# A nanobody against a HigA antidote protein, change by change

The starting design was a nanobody set against the HigA-family addiction module antidote protein of an Acidobacteriota bacterium. All structures and binding outcomes described here came from computation, not from measurement.

Target sequence: MARLKPIHPGEILREEFMVPLHLNANKLALALHVPAPSIYEIVKEERGISAEMALRLGYVFGTTPDFWLNLQSEFDLRVVRNQKEAKVKNQVRPLEVHG

Starting nanobody: EVQLQASGGGLVQAGGSLRLSCAASRSISDFVIMGWYRQAPGKQRELVASISNLGKALYPDSVKGRFAISRDNAENTVYLQMNSLKPEDTAVYYCNTLDSFGRKFWGQGTQVTVSS

This is the structural model for those sequences.
Amino acid sequence: MARLKPIHPGEILREEFMVPLHLNANKLALALHVPAPSIYEIVKEERGISAEMALRLGYVFGTTPDFWLNLQSEFDLRVVRNQKEAKVKNQVRPLEVHG
Amino acid sequence: EVQLQASGGGLVQAGGSLRLSCAASRSISDFVIMGWYRQAPGKQRELVASISNLGKALYPDSVKGRFAISRDNAENTVYLQMNSLKPEDTAVYYCNTLDSFGRKFWGQGTQVTVSS
Repeated sequence: MARLKPIHPGEILREEFMVPLHLNANKLALALHVPAPSIYEIVKEERGISAEMALRLGYVFGTTPDFWLNLQSEFDLRVVRNQKEAKVKNQVRPLEVHG
Repeated sequence: EVQLQASGGGLVQAGGSLRLSCAASRSISDFVIMGWYRQAPGKQRELVASISNLGKALYPDSVKGRFAISRDNAENTVYLQMNSLKPEDTAVYYCNTLDSFGRKFWGQGTQVTVSS
């Protein structure tokens, strides 16, 4: 069964924002007022984007925080589908309701 | 599917100005970022301006103060005003978008040539 590769929000941050603007992790971390390791881990796709980080990114880049949170949620759901969807479909049934 | 049409390129003398347009096939408020990139022969494509759906414009240092990006939601169009043009600005200019799912779409290029 073919599996779709999930897109980590760190890939979007790195490739669509940082690279085009010539921002390295140190410069971005200074602008966000966060420790540089937090940014390194996100752009290496080793850490997700928290609600607080989404808020900070929204202010820096002029996006809504929801953009970053939705990327994270989509990534998380895709990972779970790839790993467990067949098991979940076998275990879980639609709720049956009687009148 | 998004279709982007860039236009407004041409030949201009150094110090001159041009205004590029990028018309989208659907509402530009649907995109998180719209941007202008350029590619000169033998070089990598590079960003020259972006504007978010909240109106924040960002520029690399190479064009800062000379280029201005703007948007017109009613016309579904993003503009790039280029002033004080230099021969180094000679390139094919492309517009692109980033949607809320992180997907990119590119338009056709328009040639800008700045003579010395």

Residues are numbered sequentially along each chain, without an antibody numbering scheme.

The nanobody covered a largely nonpolar site formed by helices and a loop. In CDR1, V32 rested on the target's T63 and F67, and I33 on its F17. In CDR2, S52, L54 and K56 gathered along the target's V60 to T64, with S52 hydrogen-bonding to the backbone of G62. The nanobody's L58 met the target's L21, while framework residue L47 covered both P20 and L21. In CDR3, L98 lay against the target's E16 and F17, and K104 formed a salt bridge with that glutamate.

Each round altered the working design, meaning the best one so far, and was judged against it.

## Round 1: Y59H

Y59H, in CDR2, was predicted to be harmless but brought no clear gain. The tyrosine had no consistent contact with the target, and the histidine only grazed the target's L21. The working design kept Y59.

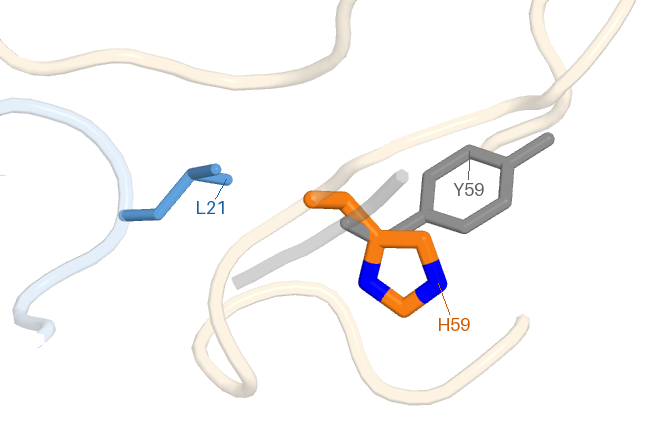
Y59H beside the target's L21, with the old side chain gray, the new one orange and target residues blue. The close-ups each come from a single predicted structure, whose polar contacts are dashed; only those that persist from model to model count as bonds in the text.

## Round 2: N53D and S100Q

With N53D in CDR2 and S100Q in CDR3, the modelled interaction got stronger. N53 had brushed the target's G62, and D53 extended that light contact to T63 and T64. Q100, like the serine before it, only skimmed the target's F67 and L71.

The nanobody's L54 also gained a backbone-to-backbone hydrogen bond with the target's G62, suggesting that CDR2 had settled more snugly. Neither change could be credited alone, and both entered the working design.

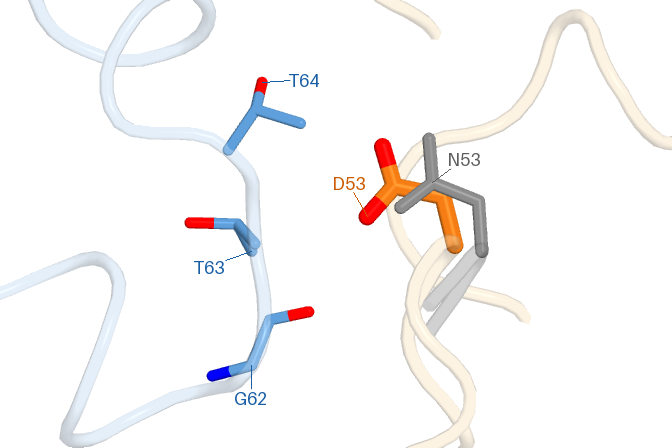
N53D with the target's G62, T63 and T64.

## Round 3: D53S

D53S left the ranking about where it was. Serine made the same light contacts as aspartate with the target's G62, T63 and T64, so a negative charge did not seem essential at this stage. D53 stayed.

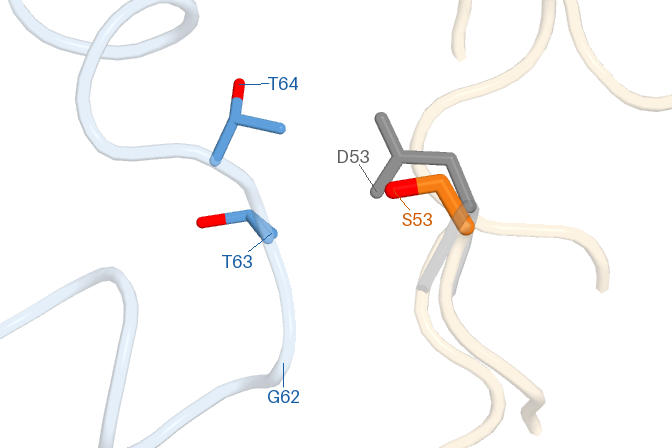
D53S next to the target's G62, T63 and T64.

## Round 4: L98S

L98S was predicted to diminish binding sharply. Leucine had lain against the target's E16 and F17, whereas the serine variant could not be placed reliably on the target. A small polar side chain probably could not replace leucine's cover of the phenyl ring and the glutamate's carbon chain. L98 was retained.

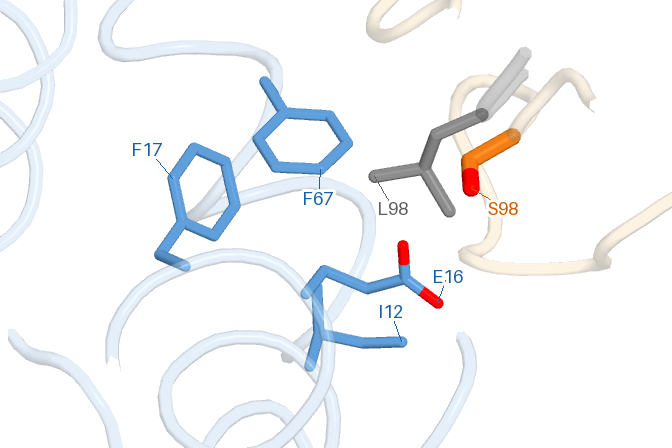
L98S among the target's I12, E16, F17 and F67.

## Round 5: L54Y

The L54Y variant ranked lower. Tyrosine kept both the backbone hydrogen bond to the target's G62 and the packing against G62, T63 and T64, so the contacts did not explain the decline. The working design kept leucine.

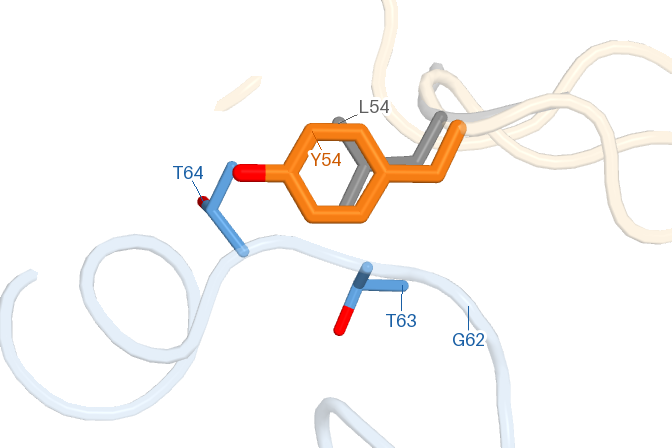
L54Y against the target's G62, T63 and T64.

## Round 6: I33L

I33L, in CDR1, was predicted to be helpful and was carried forward. Both side chains rested on the target's F17, so no new contact accounted for the gain. Leucine is the same size as isoleucine but branches farther from the backbone, which may have fitted the ring better.

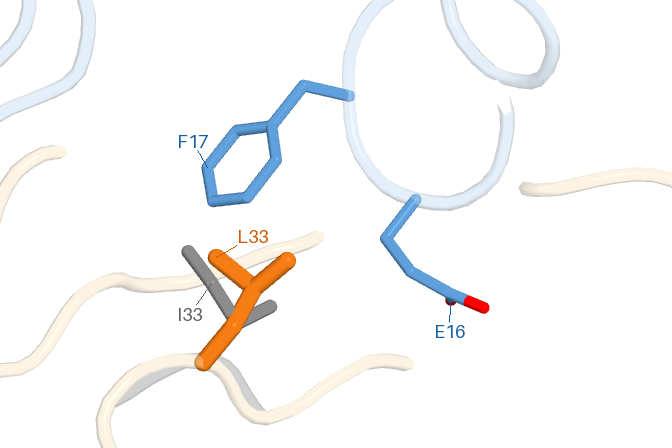
I33L near the target's E16 and F17.

## Round 7: S52I

S52I made the nanobody far less likely to bind, by the model. Serine had sat against the target's G62 and hydrogen-bonded to its backbone. Isoleucine lost that bond and only brushed the target's F17, F61, G62 and T63.

The nanobody's L47, L54 and K56 also lost their packing against the target's L21, T64 and V60, respectively. Glycine leaves its backbone accessible to a small hydroxyl, and a bulky nonpolar replacement probably pushed the surfaces apart. S52 remained.

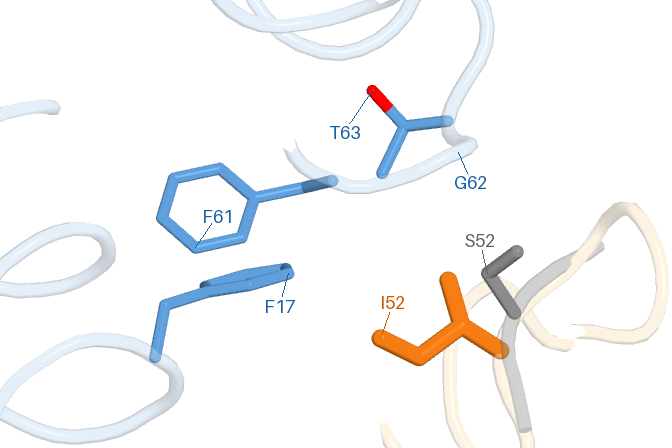
S52I with the target's F17, F61, G62 and T63.

## Round 8: L98K and K104Y

Together, L98K and K104Y were predicted to be very harmful. The variant had no dependable binding position, so its contacts could not be read. It put a charge where leucine had met the target's F17 and removed the lysine that had paired with the target's E16. Either could have mattered, and neither change was kept.

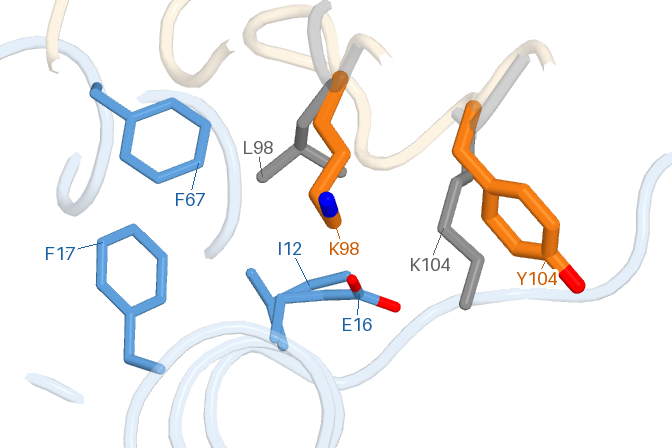
L98K and K104Y, laid onto the earlier design's pose, with the target's I12, E16, F17 and F67.

## Round 9: L98H and G102R

The variant carrying L98H and G102R ranked far lower, and its placement on the target was uncertain. L98 had covered the target's E16 and F17, while G102 had lightly touched its I12 and L71. A polar ring and a long charged side chain may both have suited these mostly greasy surroundings poorly, but their effects could not be separated. The pair was dropped.

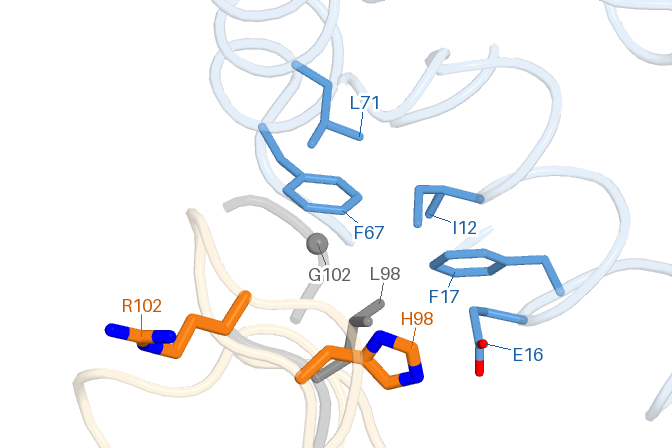
G102R and L98H, overlaid on the earlier design's pose, with the target's I12, E16, F17, F67 and L71.

## Round 10: F101L

F101L, in CDR3, made little difference to predicted binding. Both residues made only glancing contact with the target's L71, which suggested that the aromatic ring contributed little. F101 stayed in the working design.

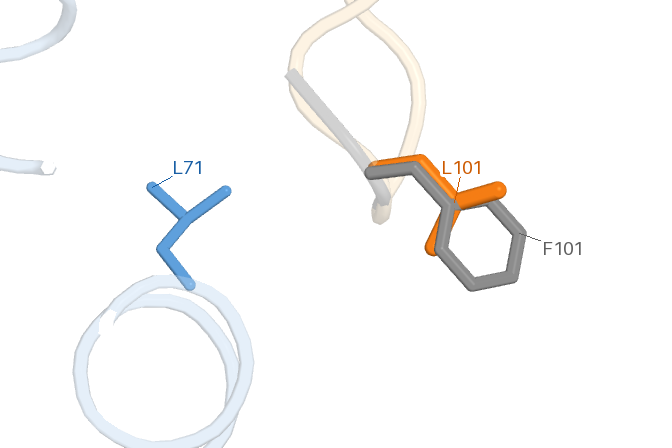
F101L beside the target's L71.

## Round 11: L98Y

The modelled interaction became much weaker with L98Y. Tyrosine gave up leucine's contact with the target's F17, lying instead against I12 and E16 and hydrogen-bonding to E16. The nanobody's Y37 also bonded to that glutamate, D53 bonded to the target's T64 backbone, and S52 shifted its packing from the target's G62 to T63.

Meanwhile, the nanobody's V32 came away from the target's T63, and L47 from the target's L21. The larger ring seemed to have displaced the nanobody, at a cost that new hydrogen bonds did not repay. L98 was kept.

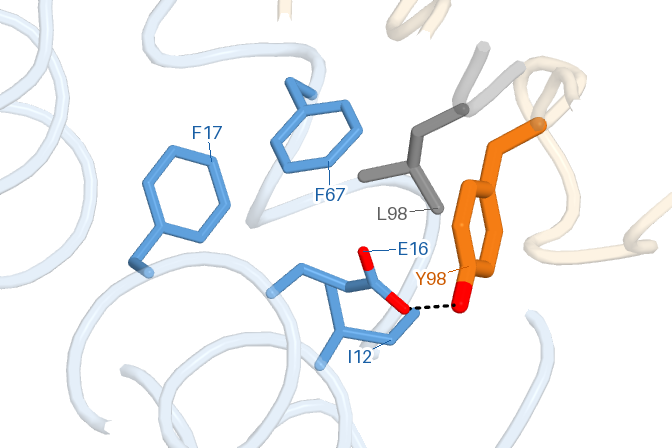
L98Y with the target's I12, E16, F17 and F67.

## Round 12: V32W and G102L

Combining V32W with G102L was predicted to diminish binding severely. Valine had rested on the target's T63 and F67, and glycine had grazed its I12 and L71, but the variant found no convincing position. Both changes added bulk, so crowding was plausible, though neither could be singled out. Both were discarded.

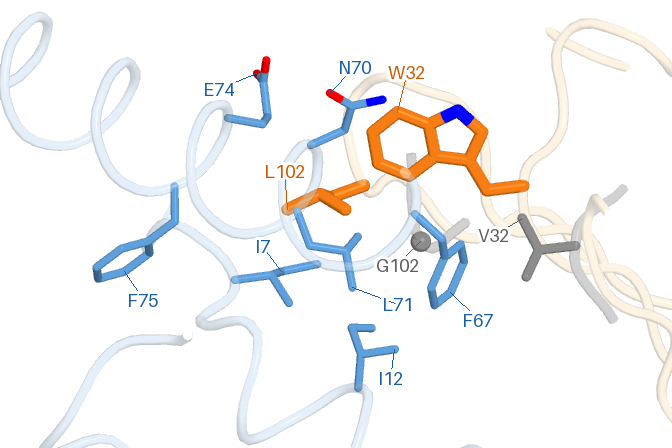
V32W and G102L with the target's I7, I12, F67, N70, L71, E74 and F75.

## Round 13: L98G

L98G left the design much less likely to bind, by the model. Glycine removed the side chain that had met the target's E16 and F17, and no reliable arrangement emerged. Alongside the serine and tyrosine results, this suggested a need for leucine's intermediate size and nonpolar shape. The working design was unchanged.

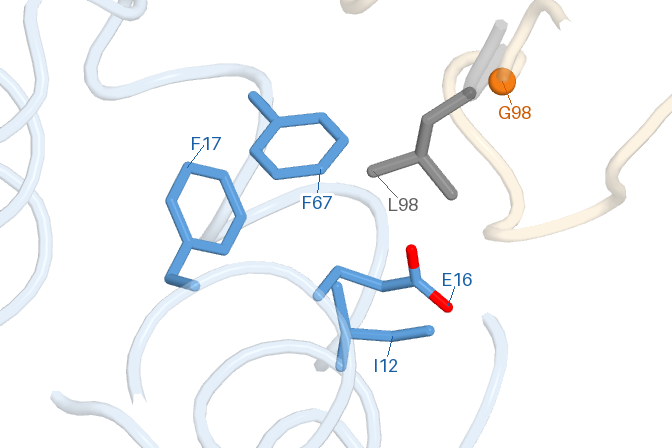
L98G among the target's I12, E16, F17 and F67.

## Round 14: Y59H

Y59H, now made on a design carrying I33L, N53D and S100Q, was predicted to boost binding and was adopted. As before, histidine only grazed the target's L21, where tyrosine had made no lasting contact.

This time, the nanobody's D53 gained packing against the target's T63 and a hydrogen bond to the T64 backbone, while L58 reached the target's F61. The benefit was probably indirect, through the seating of CDR2. The contrast with round 1 suggested that a change's value can depend on the surrounding sequence.

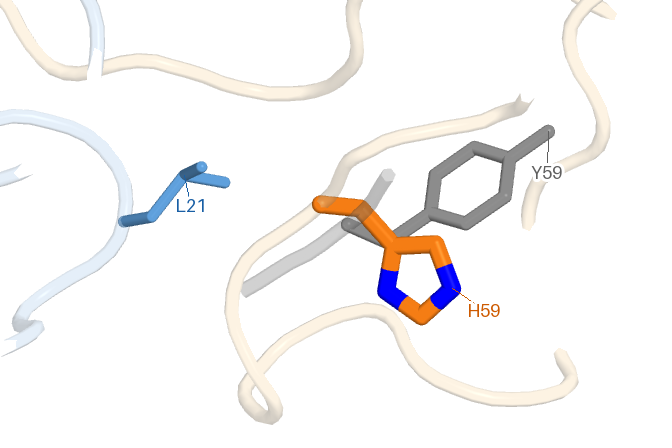
Y59H next to the target's L21.

## Round 15: S29F

With S29F in CDR1, the design ranked about the same. Neither residue made consistent contact with the target, so the added ring apparently had nothing to settle against. S29 was retained.

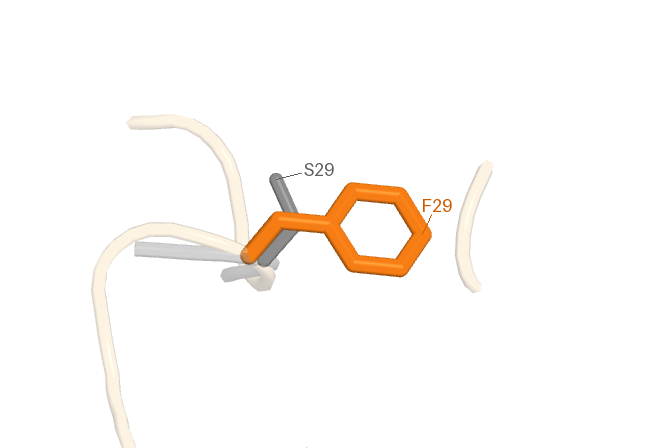
S29F, with no target residue close enough to be drawn.

## Round 16: K104Y

On its own, K104Y was predicted to be strongly harmful. Lysine's salt bridge to the target's E16 gave way to a neutral hydrogen bond, with tyrosine lying against I12 and E16. The nanobody's L33 and Y37 also engaged that glutamate, and D53 settled against the target's T64.

As with L98Y, however, the nanobody's V32, L47 and S52 lost their packing against the target's T63, L21 and G62, respectively. The charge pair had probably helped hold the whole interface in register, and K104 stayed.

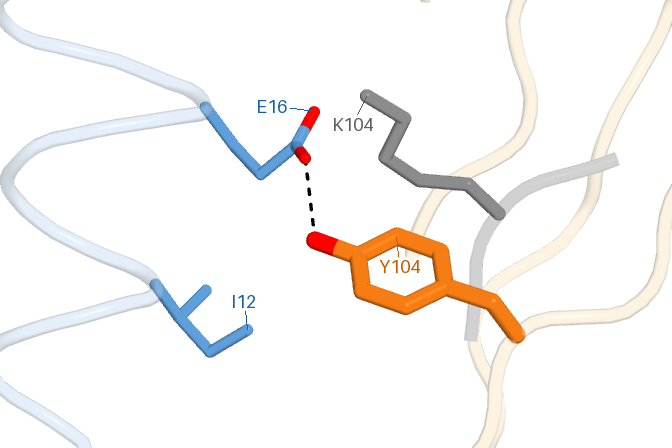
K104Y with the target's I12 and E16.

## Round 17: L33F and D99Y

L33F with D99Y made the modelled interaction far weaker. F33 kept leucine's contact with the target's F17 and added T63, while Y99, like aspartate, only skimmed the target's F67. The nanobody's L98 reached that same F67, and F101 met the target's N70 and E74.

In CDR2, though, S52 lost its packing against the target's G62, and D53 lost both its T63 packing and its bond to the T64 backbone. One or both rings may have tilted the nanobody away from that loop. Neither change was carried forward.

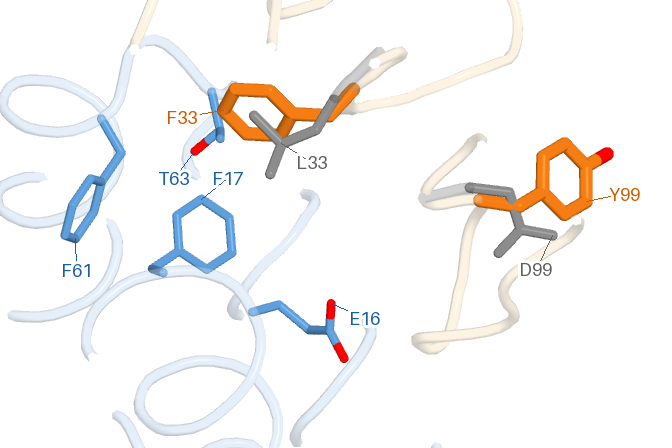
L33F and D99Y with the target's E16, F17, F61 and T63.

## The resulting design

The best design was the one from round 14, carrying I33L, N53D, Y59H and S100Q. It ranked far higher than the starting design, and its interface was predicted with confidence.

Final nanobody: EVQLQASGGGLVQAGGSLRLSCAASRSISDFVLMGWYRQAPGKQRELVASISDLGKALHPDSVKGRFAISRDNAENTVYLQMNSLKPEDTAVYYCNTLDQFGRKFWGQGTQVTVSS

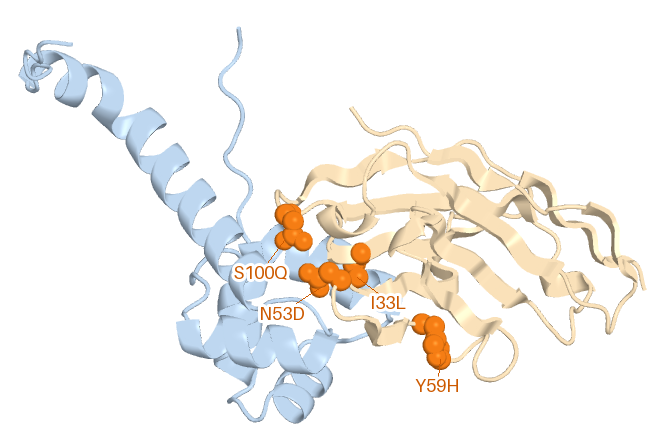
The whole final complex, with the target pale blue, the nanobody pale orange and side chains that differ from the start as orange spheres.

## What this target wants from a binder

The predictions favored moderately sized nonpolar side chains over the target's hydrophobic patch. Nanobody leucines at 33 and 98 covered the target's F17, with 98 tolerating none of the replacements tried. The nanobody's V32, L47 and L58 covered the target's F67, P20, L21 and F61, though their individual contributions were not tested.

Around that patch, the predictions favored lysine at nanobody position 104 to pair with the target's E16, and a close CDR2 fit to the target's V60 to T64. That meant a small hydrogen-bonding serine at 52, a small polar residue such as aspartate at 53, and leucine at 54, with K56 alongside. Histidine at 59 appeared to support this fit in the later sequence, while the changes at 29 and 101 mattered little.

The changes to avoid, by these predictions, were shrinking or enlarging L98, putting bulk at 52, and trading L54 or K104 for tyrosine. Paired changes that enlarged 32 and 102, or 33 and 99, also fared badly. New contacts were a poor bargain when they came at the cost of the fit against the target's G62 loop.